The target was an OmpA-like domain-containing protein from Hyphomicrobiales.

Target sequence: MTSLHMTLLSTIKARPVARSPLSALGAMLGAAIWLTLGASGLAAAEAPLSPPKPALVRVLFEPETAVMGQTSREDLSAFAEDFRRRSGRLELRAYAGPPHDTSSNARRLALKRALSVRRVLVSNGVTAERIYVRALGGTSDSGPTDRVDVRLFGG

Starting minibinder: MTAEEFYNSLNPEQQALYEKFLEAQGGNVEQFDEFFGGDASASFSDPESFKEFAIDMMKEFAKDLDQ

Predicted complex (target, then binder):
């Protein structure tokens, strides 16, 4: 009785795995094989330019703080009041620091931001066990660097 | 460092903290890595520095679990 089989698994087809790396083109051109073999390196080179994935709520923060903007706090509270009546689990993807920052300081601030979001969700009736936290540090997309994305877990 | 090696390097109080953390994150070891967004240990020069950081992060998280 886990939520592993939620409808969200079917929506992950939007993931960018359509690299037909070993299809007839790959086998005949060698370039597709090269792209497959070097995918991690190429992906790393392209990571700063990727647009952010959709979020149910995007919570913005002031630089170097875990203080939410007033509009973000209101949007999050309204979301929580609606979500508490629905099923599913949430993933809080928290960011801090410049893009790609993997430092302990960036992750510590990211955690404080995620916990600020988690407190609002819980205080508005979302069960704590439904909320998963990610303290990621710097962004790997082109979205705002001072944010928490609230996403449906599995999506 | 493997998840088992990490766990076994903890003292009993830290192991209890880790278990509480995992329960709050869905109850499986994969959630430890997902919490950091993957291989966070790669950002550290040695395993002991990562361990202290990970313990601090779990402690900060746990403050919110008990209110």
């Amino acid at each position: 009785m886990t939520s592993l089989h939620m409808t969200l698994l079917s929506t992950i087809k939007a993931r960018p795995v359509a690299r037909s790396p070993l299809s007839a083109l790959g086998a005949m051109l060698g370039a597709a094989i090269w792209l497959t073999l070097g995918a991690s390196g190429l992906a790393a080179a392209e990571a700063p330019l990727s647009p952010p994935k959709p979020a149910l709520v995007r919570v913005l923060f002031e630089p170097e703080t875990a203080v939410m903007g007033q509009t973000s706090r209101e949007d999050l509270s309204a979301f929580a009041e609606d979500f508490r009546r629905r099923s599913g689990r949430l993933e809080l993807r928290a960011y801090a620091g410049p893009p790609h920052d993997t430092s302990s300081n960036a992750r510590r601030l990211a955690l404080k931001r995620a916990l600020s979001v988690r407190r609002v969700l819980v205080s508005n009736g979302v069960t704590a066990e439904r909320i998963y936290v990610r303290a990621l540090g710097g962004t790997s997309d082109s979205g705002p660097t001072d944010r928490v994305d609230v996403r449906l877990f599995g999506g | 460092m493997t998840a088992e090696e990490f766990y076994n390097s903890l003292n009993p109080e830290q192991q209890a903290l880790y278990e509480k953390f995992l329960e709050a994150q869905g109850g499986n070891v994969e959630q430890f890595d997902e919490f950091f967004g993957g291989d966070a240990s790669a950002s550290f020069s040695d395993p002991e520095s990562f361990k202290e950081f990970a313990i601090d992060m779990m402690k900060e998280f746990a403050k919110d679990l008990d209110q």

All structures and binding effects here are model predictions, and experiments might show otherwise.

## Mutant 1

The binder took four swaps: Y to F at position 18, E to A at 34, F to Y at 61 and D to E at 64. The predicted effect was positive, making this the running best. Contacts barely changed: A34 still lay against target R134, Y61 against L115 and V133, and E64 kept the salt bridge to R119. Like its predecessor, F18 made no steady contact. No single swap could take the credit.

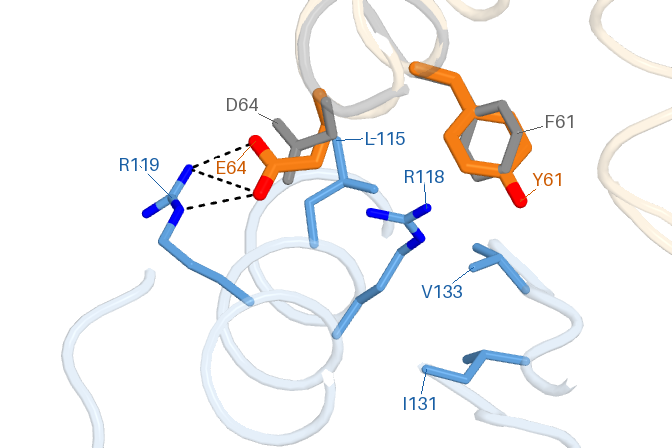
F to Y at 61 and D to E at 64 near target L115, R119 and V133, with old side chains gray, new ones orange and target residues blue. Only one of the repeated predictions is pictured each time, with dashes for its possible hydrogen bonds; the text goes by what most predictions agree on, which may be fewer bonds.

## Mutant 2

A lone swap, A to Y at position 34, made the modelled interaction much weaker. Alanine had touched only target R134, whereas tyrosine also reached Y132 and F153 and hydrogen-bonded to E91. But the binder shifted, and its Q31 lost a hydrogen bond to R134. The ring probably found room only by unseating the helix.

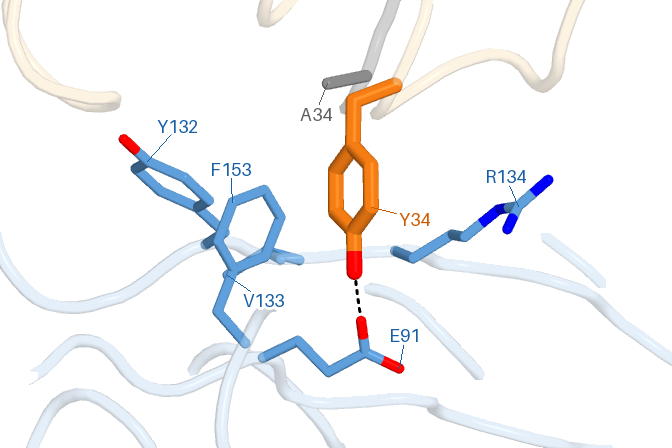
A to Y at 34 beside target E91, Y132, R134 and F153.

## Mutant 3

With L to H at position 22, Q to I at 25, D to Y at 39 and M to N at 57, the design was a far poorer predicted binder. It could not be placed reliably. Binder Q25 had hydrogen-bonded to the backbone of target V133, which isoleucine's side chain cannot do, and M57 had rested against R107, R108 and L111, a patch perhaps ill suited to short, polar asparagine.

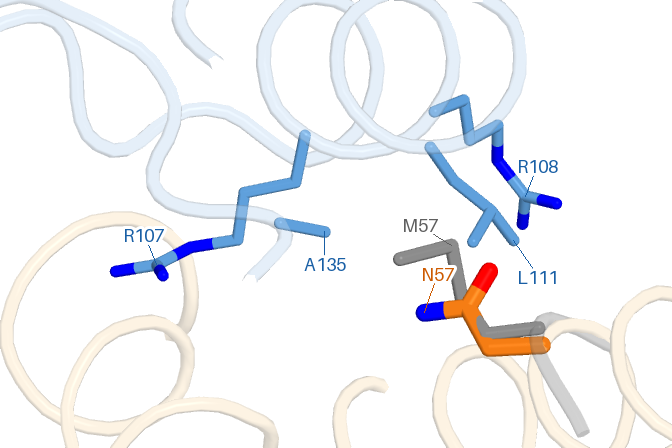
M to N at 57, overlaid on the earlier pose near target R107, R108 and L111.

## Mutant 4

This mutant combined Y to F at position 7, Q to F at 25, E to Q at 60 and E to R at 64. The predicted effect was strongly negative. The binder docked differently, with F7 on target L111, K112 and L115, while positions 25, 60 and 64 left the interface. The glutamates had paired with target K112 and R119, so neutralizing one and reversing the other plausibly undermined the original pose.

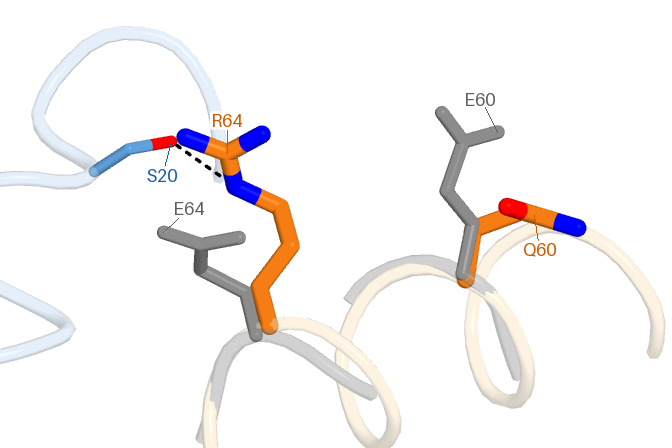
E to R at 64 and E to Q at 60, with the old binder overlaid on the new pose and target S20 drawn.

## Mutant 5

Swapping F to I at position 36 gave a much poorer predicted binder. F36 had leaned on target R107 and hydrogen-bonded to it through its own backbone; I36 only grazed R107 and A135. The pose moved, breaking the hydrogen bonds from binder Q25 to V133 and Q31 to R134. Isoleucine branches close to the backbone, which may have distorted this part of the third helix.

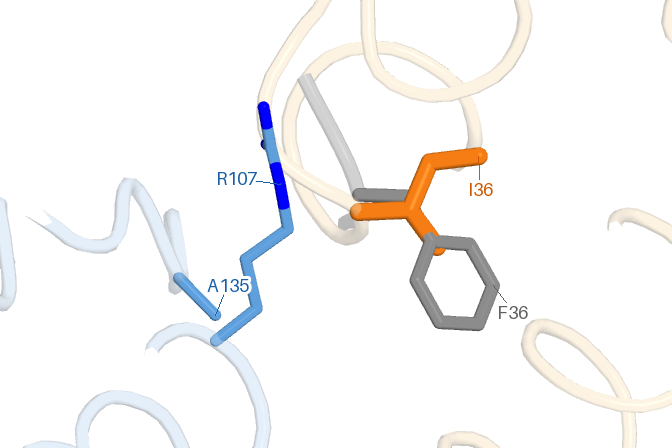
F to I at 36 near target R107 and A135.

## Mutant 6

The swaps were E to N at position 4, E to T at 19, F to Y at 35 and F to L at 36. The modelled interaction became far weaker, and no dependable pose emerged. Binder F35 had nestled against target L111, V133 and A135, with a backbone hydrogen bond to A135. An added hydroxyl might fit badly among those nonpolar residues, though the other swaps could have contributed.

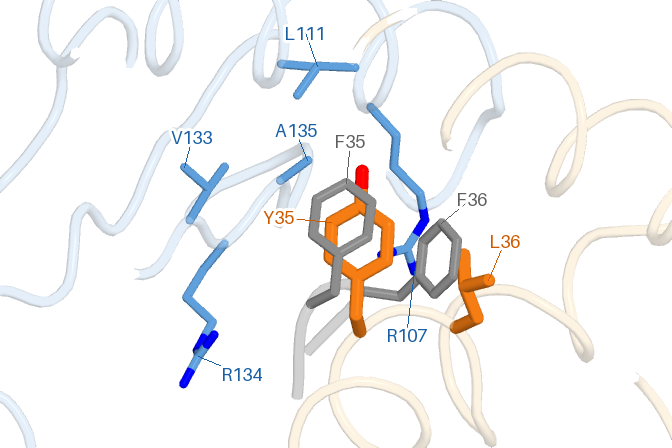
F to Y at 35 and F to L at 36, overlaid on the earlier pose near target R107, L111, V133 and A135.

## Mutant 7

For F to D at position 53, the predicted effect was negative. The ring in the fourth helix had covered target S104, R107 and R108. Aspartate hydrogen-bonded to S104 and formed a salt bridge with R108, but no longer touched R107. Nonpolar cover over the arginine stems was apparently worth more than the new polar bonds.

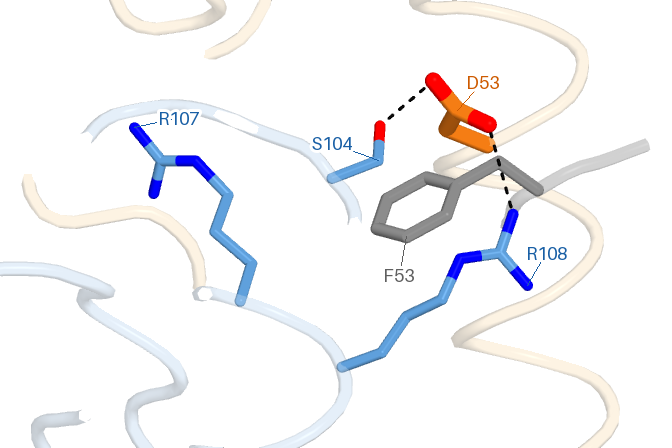
F to D at 53 beside target S104, R107 and R108.

## Mutant 8

Together, N to R at position 8, A to M at 42, F to H at 53 and Q to L at 67 weakened the modelled interaction sharply. H53 kept only target R107 of phenylalanine's partners, and the other new residues made no lasting contact. The binder slid, its Q31 and A34 moving from R134 to Y132 and its Q25 releasing V133. A more polar residue at 53 was again a suspect.

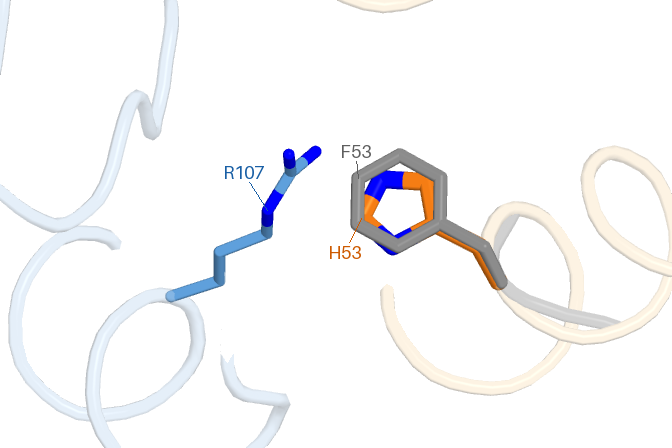
F to H at 53 near target R107, with the old binder overlaid on the new pose.

## Mutant 9

Tyrosine went in throughout: M to Y at position 1, A to Y at 34, F to Y at 53 and E to Y at 64. The result was a far poorer predicted binder, docked another way. Y34 spread over target E91, Y132, V133, R134 and F153, and Y1 found target W34, but Y53 held only R107 and Y64 gave up the salt bridge to R119. Tyrosine at 34 had already been costly alone.

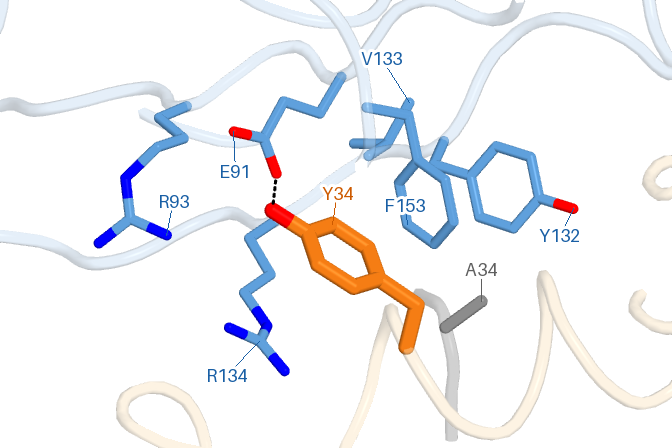
A to Y at 34 near target E91, Y132 and R134, with the old binder overlaid on the new pose.

## Mutant 10

After T to R at position 2, Y to F at 7, E to D at 19 and F to L at 53, the predicted effect was about neutral, and the running best stayed. L53 covered target S104, R107 and R108 just as phenylalanine had, suggesting that this site needed a nonpolar side chain but not necessarily a ring. Binder positions 7 and 19 lost contacts near the target's N-terminus at no evident net cost.

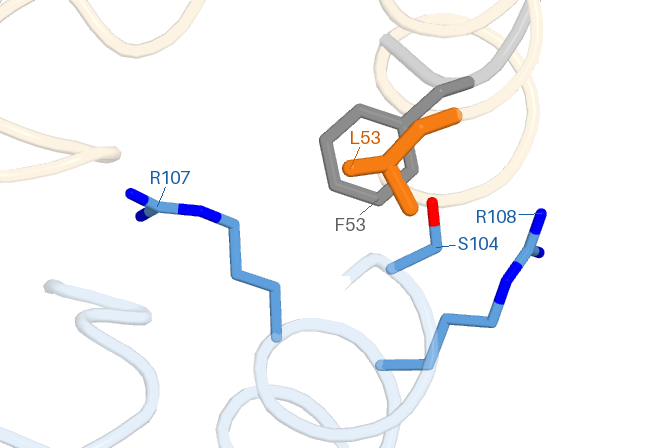
F to L at 53 against target S104, R107 and R108.

## Mutant 11

Here the swaps were A to G at position 34, F to M at 36, D to A at 56 and E to L at 60. The predicted effect was heavily negative, with no trustworthy pose. Binder D56 and E60 had formed salt bridges with target R108 and K112, which alanine and leucine cannot do. Glycine may also have loosened the third helix.

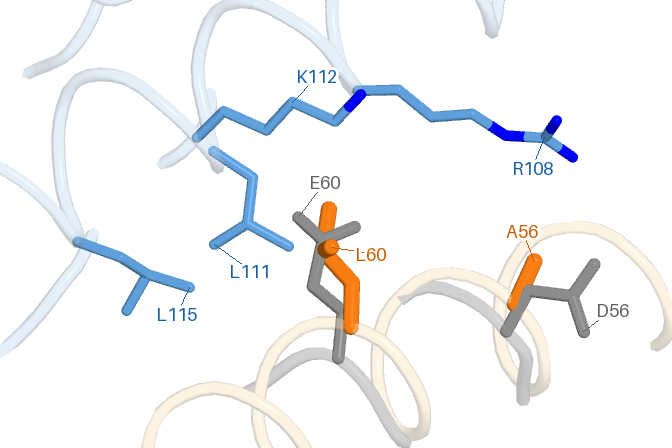
E to L at 60 and D to A at 56 near target R108, L111 and K112.

## Mutant 12

F to W at position 18, G to A at 26, A to S at 40 and A to I at 42 produced a much poorer predicted binder, whose placement was uncertain. The old contacts explained little: binder G26 had merely brushed target Y132, and A40 had brushed R107. The swaps may instead have disturbed the binder's own fold or loops.

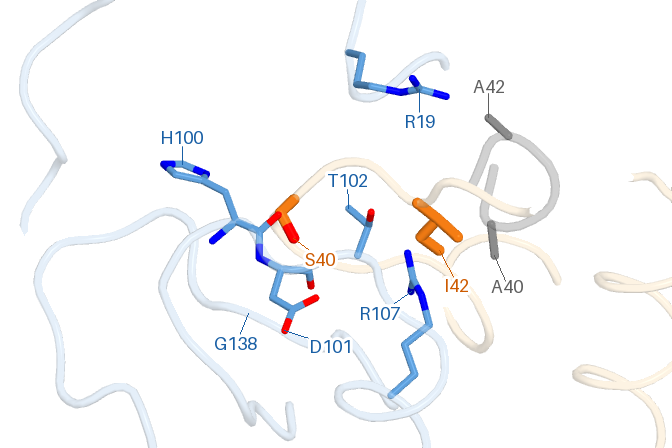
A to I at 42 and A to S at 40, overlaid on the earlier pose near target T102 and R107.

## Mutant 13

With only E to R at position 19, the modelled interaction got stronger, and this mutant became the running best. Glutamate, in the binder's second helix, had touched target L4, while arginine had no steady partner. The contacts did not explain the gain.

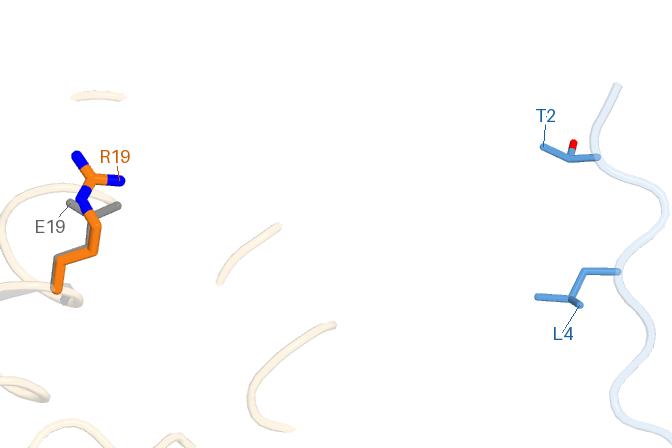
E to R at 19 near target T2 and L4.

## Mutant 14

The new running best received Q to E at position 25, G to V at 26, F to A at 35 and F to W at 53. The predicted effect was strongly negative, leaving no credible pose. Alanine could hardly fill the space binder F35 had occupied against target L111, V133 and A135. That was a likely cause, though the swaps at 25 and 53 also altered contact residues.

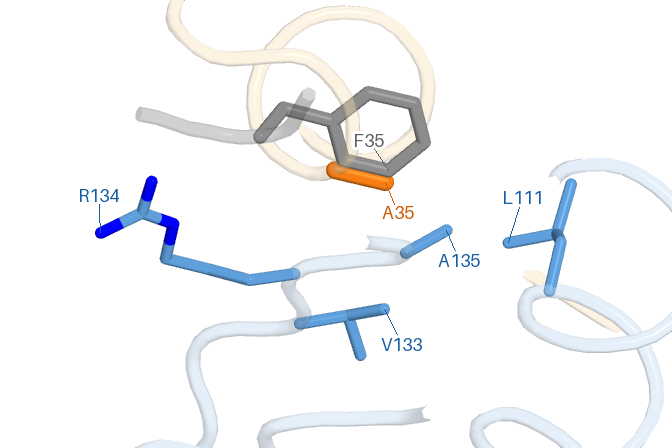
F to A at 35 facing target L111, V133 and A135.

## Mutant 15

This one carried F to V at position 21, E to K at 23, E to S at 30 and F to L at 36. It was a better predicted binder and took over as the running best. Positions 21, 23 and 30 stayed off the target, and L36 preserved the backbone hydrogen bond to target R107, unlike the earlier isoleucine. In a shifted pose, binder Q31 traded its bond to R134 for packing against Y132 and F153, Q25 also met Y132, and F35 lost its packing with A135. Which swap helped remained unclear, but leucine at 36 now seemed unlikely to explain mutant 6 by itself.

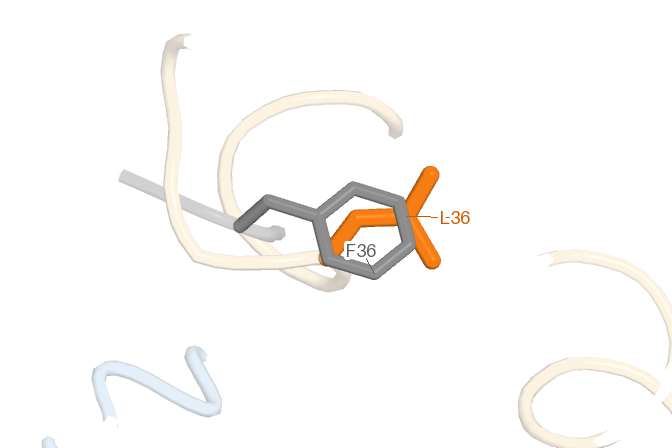
F to L at 36, with the old binder overlaid on the new pose and no target residue close enough to draw.

## Mutant 16

Next came R to Q at position 19, Q to F at 31, A to E at 40 and Y to R at 61. The modelled interaction was much weaker, without a convincing pose. Binder Y61 had sat on target L115 and V133; arginine would bring positive charge to that nonpolar patch, near R118 and R119. Replacing Q31 may also have upset the fit against Y132 and F153.

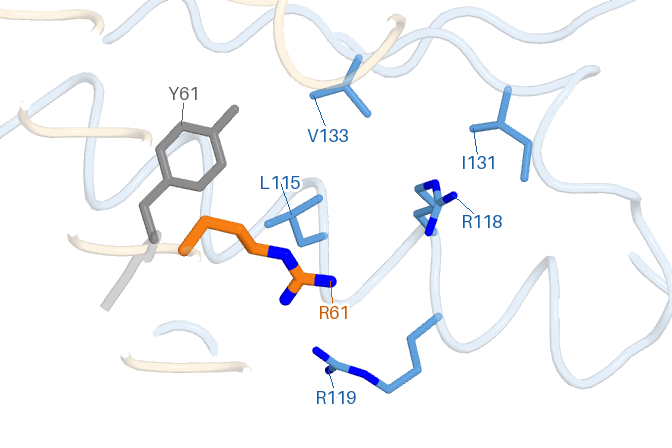
Y to R at 61 near target L115, R118, R119 and V133.

## Mutant 17

Q to H at position 25, A to K at 34, D to E at 56 and M to F at 57 had a large negative predicted effect. The binder could not be positioned with confidence. Lysine at 34 would face the like charge of target R134, and a rigid ring at 57 might not follow R107, R108 and L111 as flexible methionine had. The hydrogen bond from binder Q25 to V133 was also at risk.

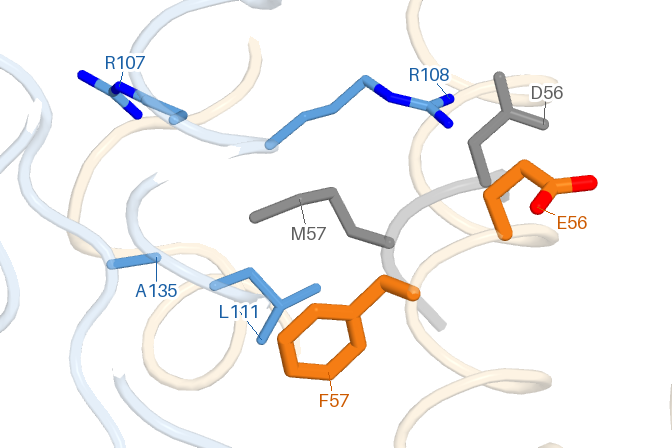
M to F at 57 and D to E at 56 near target R107, R108 and L111.

## Mutant 18

Combining E to A at position 4, S to D at 30, M to Y at 57 and E to G at 60 yielded a far poorer predicted binder, with no settled pose. Glycine removed the side chain that had touched target L111 and paired with K112, while tyrosine may have crowded the site binder M57 had filled.

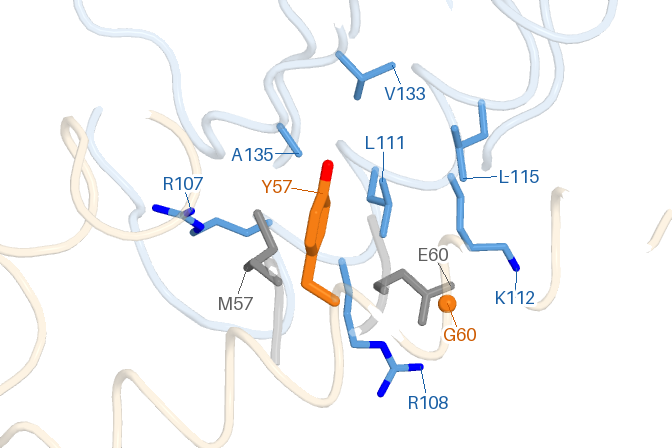
M to Y at 57 and E to G at 60 near target R107, R108, L111 and K112.

## Mutant 19

S to G at position 30 left the modelled interaction essentially unchanged, and the swap was not kept. Although the pose moved, neither residue steadily touched the target, consistent with a position outside the interface.

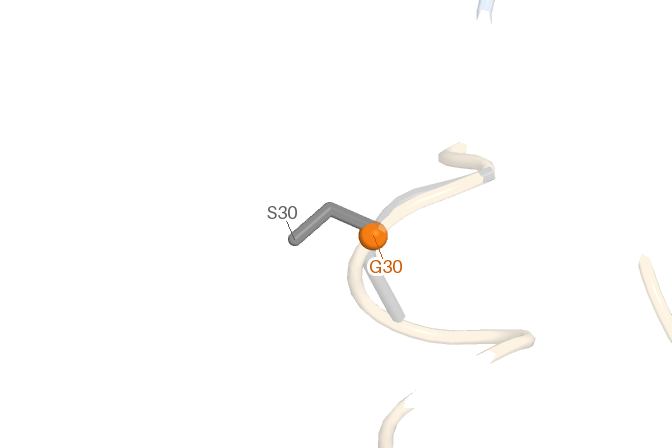
S to G at 30, with the old binder overlaid on the new pose and no target residue near enough to draw.

## What the predictions favored

The best design was mutant 15, which also carried the swaps from mutants 1 and 13. It had a confidently modelled interface and was a far better predicted binder than the start.

Final sequence: MTAEEFYNSLNPEQQALFRKVLKAQGGNVSQFDAFLGGDASASFSDPESFKEFAIDMMKEYAKELDQ

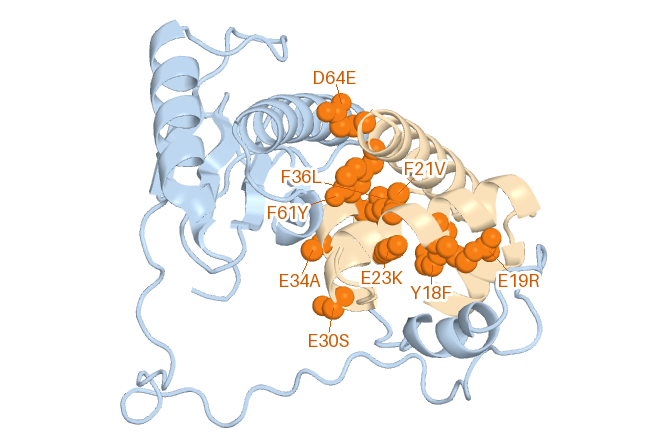
The final complex, with the target pale blue, the binder pale orange and side chains that differ from the start as orange spheres.

Against the target's basic helix, the predictions favored nonpolar side chains flanked by acids. Binder F53 (leucine appeared acceptable) and M57 covered the stretch from S104 to L111, and an aromatic residue at 61 covered L115 and V133. Binder D56, E60 and E64 paired with target R108, K112 and R119.

Along the target's strand from Y132 to A135, they favored binder Q25 hydrogen-bonding to the V133 backbone, Q31 against Y132, a small alanine at 34 beside R134, and F35 bonding backbone to backbone with A135 while touching L111. Leucine or phenylalanine at 36 kept the backbone bond to target R107.

The clearest things to avoid, each tested alone, were tyrosine at binder position 34, isoleucine at 36 and aspartate at 53. Replacing Q25, F35 or M57, or removing the acids at 56, 60 and 64, also went with much weaker predicted binding, though always alongside other swaps.